Mutations in a minibinder against a bacterial GYD domain-containing protein

A methionine stands out on this face of the target, a bacterial GYD domain-containing protein, as a long nonpolar side chain in a mostly helical site of small, polar and charged residues. The structures here are computed, and every binding outcome is a prediction with no affinity measurement behind it.

Target sequence: MPIYITLYNWTDQGIHNVKDAPARIRQTCQSAEAGGGRVLGVFLTMGQYDLVAISEVPDDETYAASLLAQGMMGNVRSTSLRAFSEEEFEGIVGRLP

Starting binder sequence: PSNITDDELTALSREVLDRPGAFEFLSSLSGATRDELVERAVKFAREAVEESDDPDFGLNPDPLFMALFQAALAIRRERNQ

Predicted complex (target, then binder):
């Protein structure tokens, strides 16, 4: 199943209402499960990004819909990385000539 | 602790779904009717309210939209097998 790393920053609204963030995160995890995926980890981060999530999502369309739904609520903005596990990376390298 | 009833969650979820573009987005994703989305979303909304420490959580339209989105994803998954 495709792996995505999502890098978040709070919007002004999101940080103003940061006490709601744990509940919003749990609801996002539940929506991932409802869509056939799962969240592998969520981290509050220091530095350039405020949250980092690692998830499995069945396809790009489902992932894109989730990003748009989150963005429409106005609490975060995000950047996405399509990721490959170490095992998947080994398989990709093994197909090189 | 929230005192919000399931009837109130139903009414609020339908209000959120009636916002411009909301039903079209969720129906295009799932093929679900308004009633299917609302009925399914109330269960997700109730679960979220029960796990929240915020007594006003279920009154906020954002958690209700996420519950409707969860409902749409669940229906889509069931129909796509």
């Amino acid at each position: 199943m495709p792996i995505y790393i999502t890098l978040y920053n709070w919007t002004d609204q999101g940080i103003h209402n940061v006490k709601d963030a744990p509940a919003r995160i749990r609801q996002t995890c539940q929506s991932a499960e409802a869509g056939g995926g799962r969240v592998l980890g969520v981290f509050l981060t220091m530095g350039q990004y405020d949250l980092v999530a690692i998830s499995e999502v069945p396809d790009d369309e489902t992932y894109a819909a989730s990003l748009l739904a989150q963005g429409m609520m106005g609490n975060v903005r995000s950047t996405s990385l399509r990721a490959f596990s170490e095992e998947e990376f080994e398989g990709i390298v093994g197909r090189l000539p | 602790p929230s005192n919000i009833t399931d009837d109130e969650l139903t009414a609020l979820s339908r209000e959120v779904l009636d916002r411009p573009g909301a039903f079209e987005f969720l129906s295009s994703l799932s093929g679900a009717t308004r009633d299917e989305l609302v009925e399914r979303a109330v269960k997700f909304a109730r679960e979220a309210v029960e796990e929240s420490d915020d007594p006003d959580f279920g009154l906020n339209p954002d958690p209700l939209f996420m519950a409707l989105f969860q409902a749409a994803l669940a229906i889509r998954r069931e129909r796509n097998q």

The 81-residue binder starts out meeting the target mainly through helix 4. Binder D62 and M66 lie against that methionine, target M73, while binder F69 covers target S31, A65, S66 and A69. Salt bridges join binder E51 to target R26 and binder R76 to target E61. Each trial mutates the current lead, initially the starting design, and is compared with it.

Trial 1. A74S, in binder helix 4, leaves predicted binding essentially unchanged. Alanine only grazes target A34, and serine does the same, so the added hydroxyl appears to find no use. The mutation is not kept.

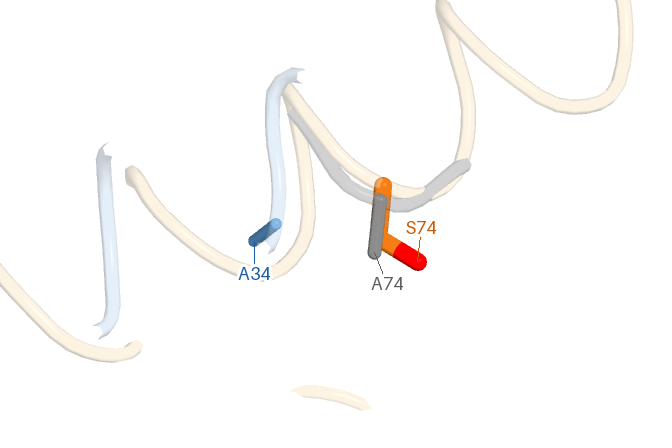
Binder A74S near target A34, with the old side chain in gray, the new one in orange and target residues in blue. Throughout, dashed lines are the polar contacts of just the one model drawn; some don't hold up in repeat predictions, and the text doesn't count them.

Trial 2. R77W, late in helix 4, is predicted to improve binding. Arginine hydrogen-bonds to the backbone of target E33 and rests on G36, whereas tryptophan lies across target G35, G36 and P58. Glycines leave the backbone exposed, which probably suits a broad, flat ring. Binder F44 and A74 also settle against target A34, although binder F57 leaves target A23 and binder F65 leaves target A69. This variant becomes the current lead.

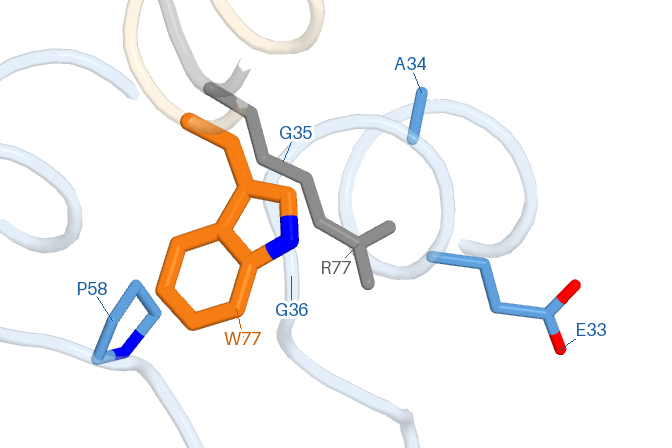
Binder R77W with target E33, A34, G35, G36 and P58.

Trial 3. L73F, in helix 4, ranks far worse. Leucine sits against target S31, and with phenylalanine the complex can no longer be modelled with confidence. The space beside this small target residue may be too tight for a rigid ring. L73 stays.

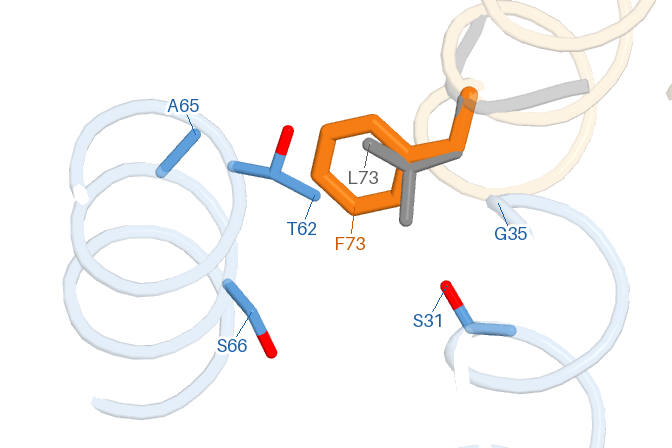
Binder L73F with target S31, G35, T62, A65 and S66.

Trial 4. For F69M, in the middle of helix 4, the predicted effect is strongly negative. Phenylalanine covers target A65, S66 and A69, while the methionine variant has no reliable placement. These short side chains plausibly form a shallow floor that a flat ring fills better than a flexible chain. F69 is retained.

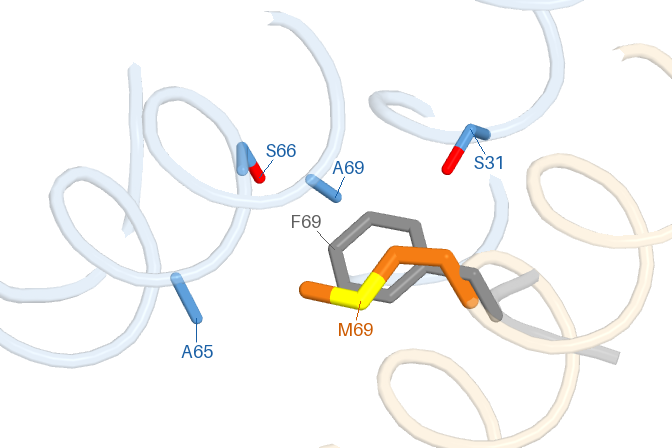
Binder F69M with target S31, A65, S66 and A69.

Trial 5. Q70Y, also in helix 4, is expected to reduce affinity sharply. Glutamine lies along target Q30 and S31, but the tyrosine variant's position on the target is uncertain. A bulky ring may fit this polar stretch less well than a slender side chain. The current lead stands.

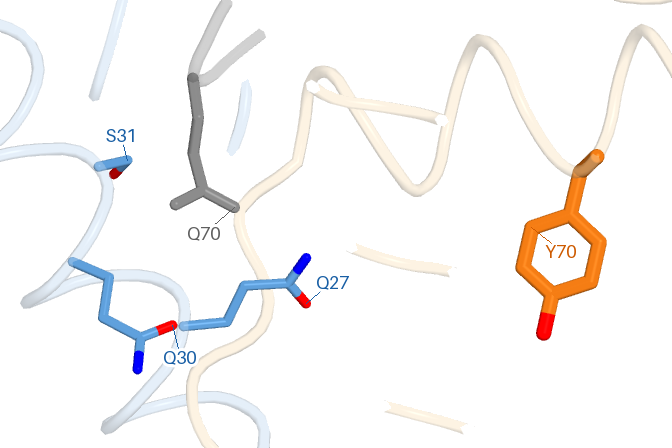
Binder Q70Y, laid onto the earlier design's pose, with target Q27, Q30 and S31.

Trial 6. With N60R, in the loop before helix 4, predicted binding is stronger. Asparagine makes no lasting contact, whereas the longer, positively charged arginine forms a salt bridge with target D20, a likely source of the gain. Binder F57 returns to target A23 and binder F25 meets target A65. The costs are the salt bridge from binder E51 to target R26 and the renewed closeness of binder D54 to the like-charged target D20. R60 is carried forward.

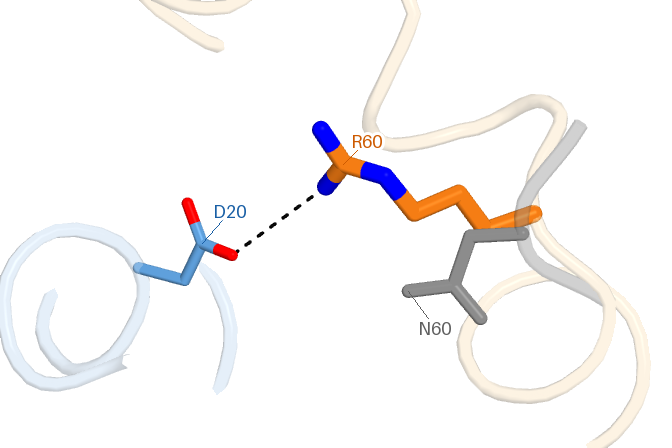
Binder N60R with target D20.

Trial 7. R60Y in the loop and F69Y in helix 4 together rank far worse. No dependable model of the complex emerges. The first mutation removes the charge that pairs with target D20, and the second adds a hydroxyl to the ring over target A65, S66 and A69. Either or both could be responsible, and neither is kept.

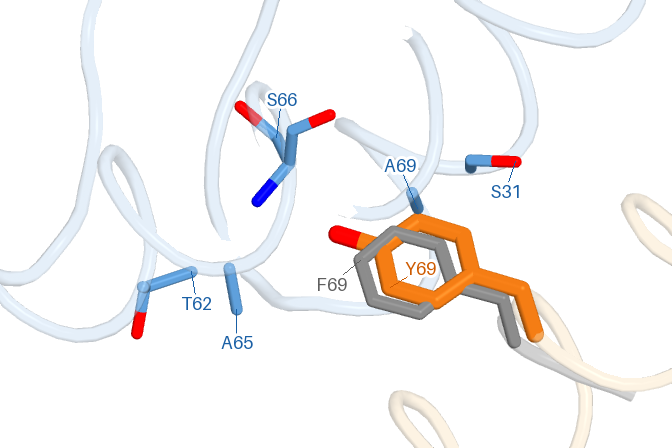
Binder F69Y with target S31, T62, A65, S66 and A69.

Trial 8. M66Q, in helix 4, ranks about the same. Glutamine preserves methionine's contacts with target Q27 and M73 and adds a hydrogen bond to target S31. That bond may only repay the cost of taking an amide out of water. The current lead keeps M66.

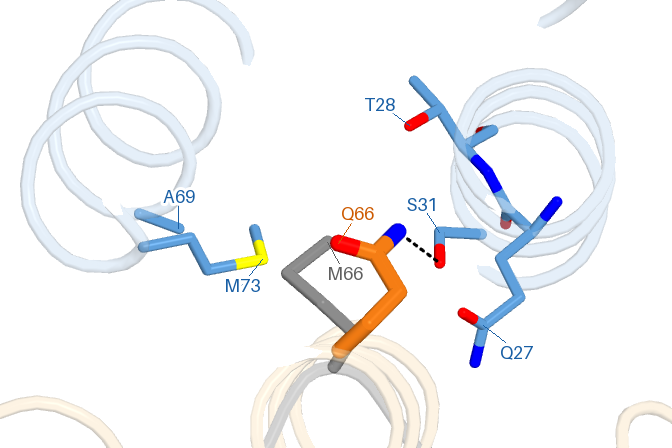
Binder M66Q with target Q27, T28, S31, A69 and M73.

Trial 9. F69M, now in a binder carrying R60, is predicted to impair binding severely. The ring over target A65, S66 and A69 is gone, and again the binder cannot be placed with confidence. The added salt bridge apparently cannot make up for it, and F69 remains.

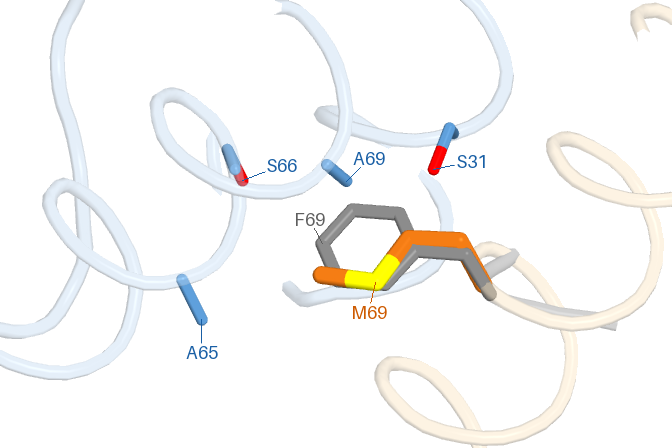
Binder F69M with target S31, A65, S66 and A69.

Trial 10. F44L, in helix 3, makes predicted binding much weaker. Phenylalanine only brushes target A34, leucine has no consistent target contact, and binder E51 loses a hydrogen bond to target Q30. These small changes hardly explain so large an effect; the ring may instead support the binder's own fold. The mutation is dropped.

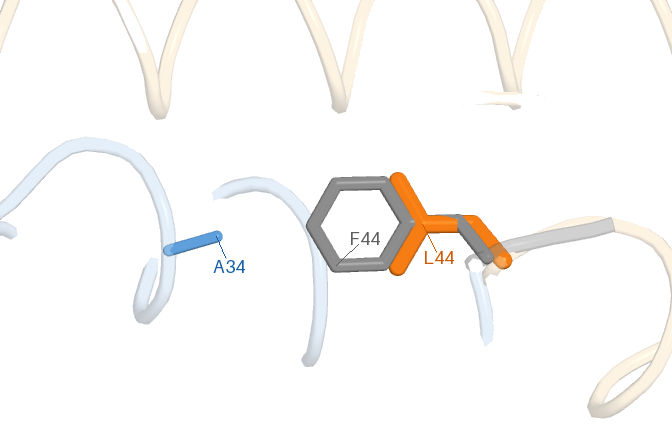
Binder F44L with target A34.

Trial 11. The predicted effect of F57I, in the loop before helix 4, is negative. Phenylalanine spans target D20, A23 and R24, while the shorter, branched isoleucine keeps no regular hold on the target. The salt bridge from binder R60 to target D20 also disappears, as does the contact of binder F65 with target A69. The ring may therefore help position the whole loop. The current lead is unchanged.

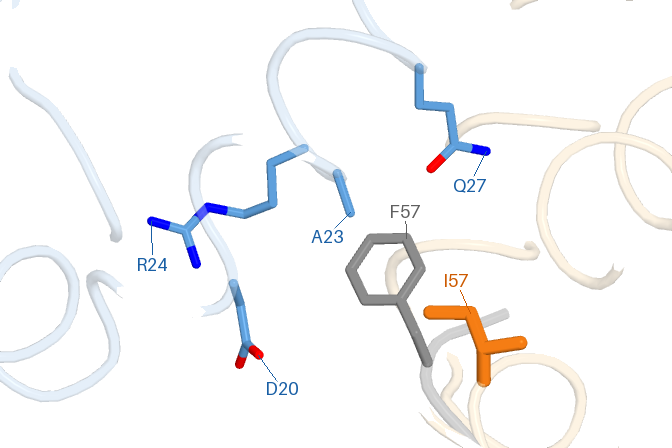
Binder F57I with target D20, A23, R24 and Q27.

Trial 12. F57Y in the loop and A67S in helix 4 are together expected to enhance affinity. Tyrosine keeps a ring against target A23 and R24, gives up the contact with D20 and hydrogen-bonds to target Q27. Serine also bonds to Q27, which alanine scarcely reaches, while binder F65 loses contact with target A69. Both new hydroxyls suit the glutamine's amide, but their contributions cannot be separated. Both enter the current lead.

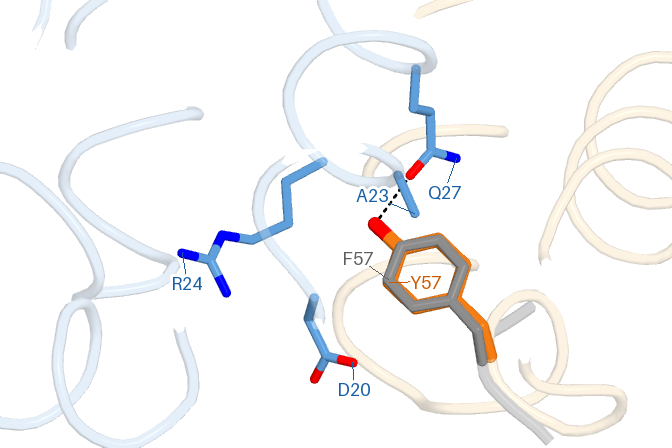
Binder F57Y with target D20, A23, R24 and Q27.

Trial 13. P63V, near the start of helix 4, ranks far worse. The backbone hydrogen bond to target Q27 survives, and binder M66 and Q70 gain contacts with target A69 and Q27, respectively. However, binder Y57 loses its contact with target R24 and its bond to Q27, and binder F65 leaves target M73. Proline's rigidity may set the geometry where loop meets helix. P63 stays.

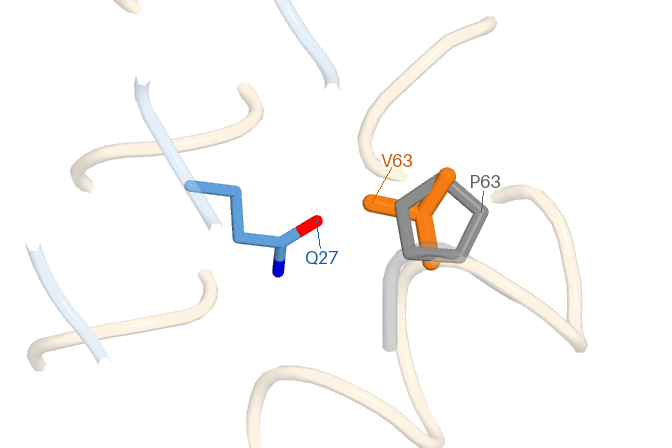
Binder P63V with target Q27.

Trial 14. P63Y is predicted to impair binding greatly. Tyrosine keeps the backbone bond to target Q27, hydrogen-bonds to target D20 and lies against target R24 and M73. Binder E51 regains its salt bridge with target R26 and binder Y57 bonds to the backbone of target A23, but binder D62 and F65 both leave target M73. The added contacts seem not to compensate for disturbing the start of the helix, and proline is retained.

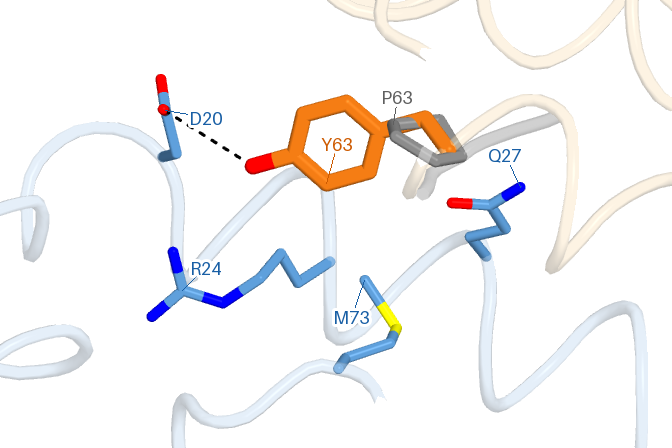
Binder P63Y with target D20, R24, Q27 and M73.

Trial 15. Q70R, in helix 4, has a positive predicted effect. Arginine lies along target Q30 and S31 as glutamine does, and adds a hydrogen bond to Q30. Unlike the tyrosine tried here, it is long and flexible, which probably lets it follow the surface to a polar partner. Binder Y57 gains packing against target Q27, and binder F69 against target S31. Binder M66 and S67 lose their contacts with Q27, and binder F44 leaves target A34. This variant becomes the current lead.

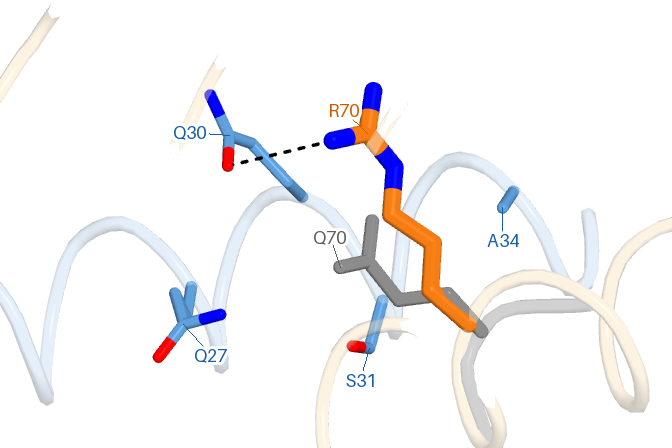
Binder Q70R with target Q27, Q30, S31 and A34.

Trial 16. With P63V in the R70 background, predicted binding is far weaker. The backbone bond to target Q27 again persists, and binder M66 gains contacts with target Q27 and A69. Yet binder Y57 comes away from Q27 and binder E51 stops packing against target R26, consistent with proline helping to align the preceding loop. The mutation is discarded.

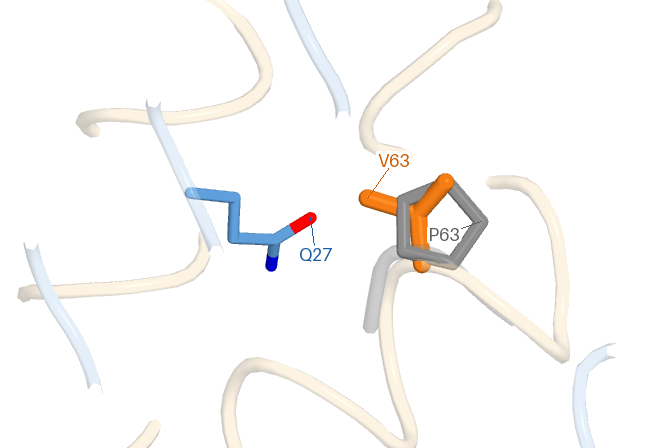
Binder P63V with target Q27.

Trial 17. F65S, in helix 4, is expected to reduce affinity substantially. Phenylalanine rests on target M73, and the serine variant yields no trustworthy pose. A small polar side chain presumably cannot replace the ring's nonpolar packing against methionine. F65 is kept.

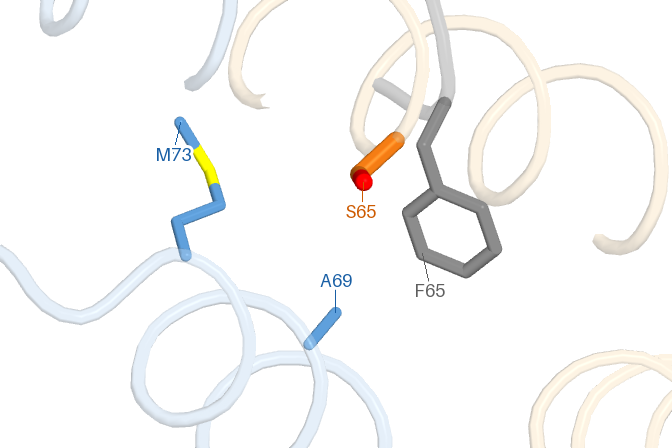
Binder F65S with target A69 and M73.

The best design overall comes from trial 15 and carries F57Y, N60R, A67S, Q70R and R77W. It ranks far better than the start, and its interface is predicted with confidence.

Final binder sequence: PSNITDDELTALSREVLDRPGAFEFLSSLSGATRDELVERAVKFAREAVEESDDPDYGLRPDPLFMSLFRAALAIRWERNQ

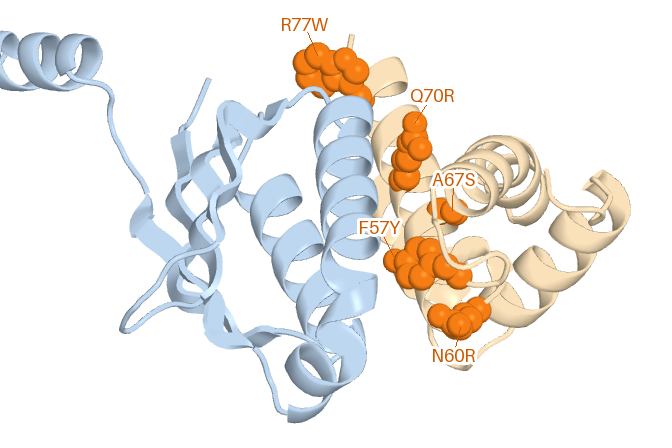
The final complex, with the target in pale blue, the binder in pale orange and the side chains that differ from the start as orange spheres.

Against this target, the predictions favor a helix that lays large nonpolar side chains over a surface of mostly small residues. Binder F69 covers target S31, A65, S66 and A69, binder L73 fits beside target S31, and binder W77 lies across target G35, G36 and P58. Binder F65 rests on target M73, as does binder position 66, which accepts methionine or glutamine.

Around this core, they favor long, positively charged side chains, with binder R60 pairing with target D20 and binder R70 bonding to target Q30. Binder R76, never varied, pairs with target D59 and E61. Binder position 57 does best with an aromatic ring against target A23 and R24. Tyrosine there also bonds to target Q27, although its predicted benefit is seen only together with S67.

The predictions disfavor replacing binder P63 with valine or tyrosine, giving up the rings at binder positions 44, 57, 65 and 69, and introducing rings at binder positions 70 and 73. An extra hydrogen bond or contact does not by itself ensure stronger predicted binding, particularly when neighboring residues lose their hold on the target.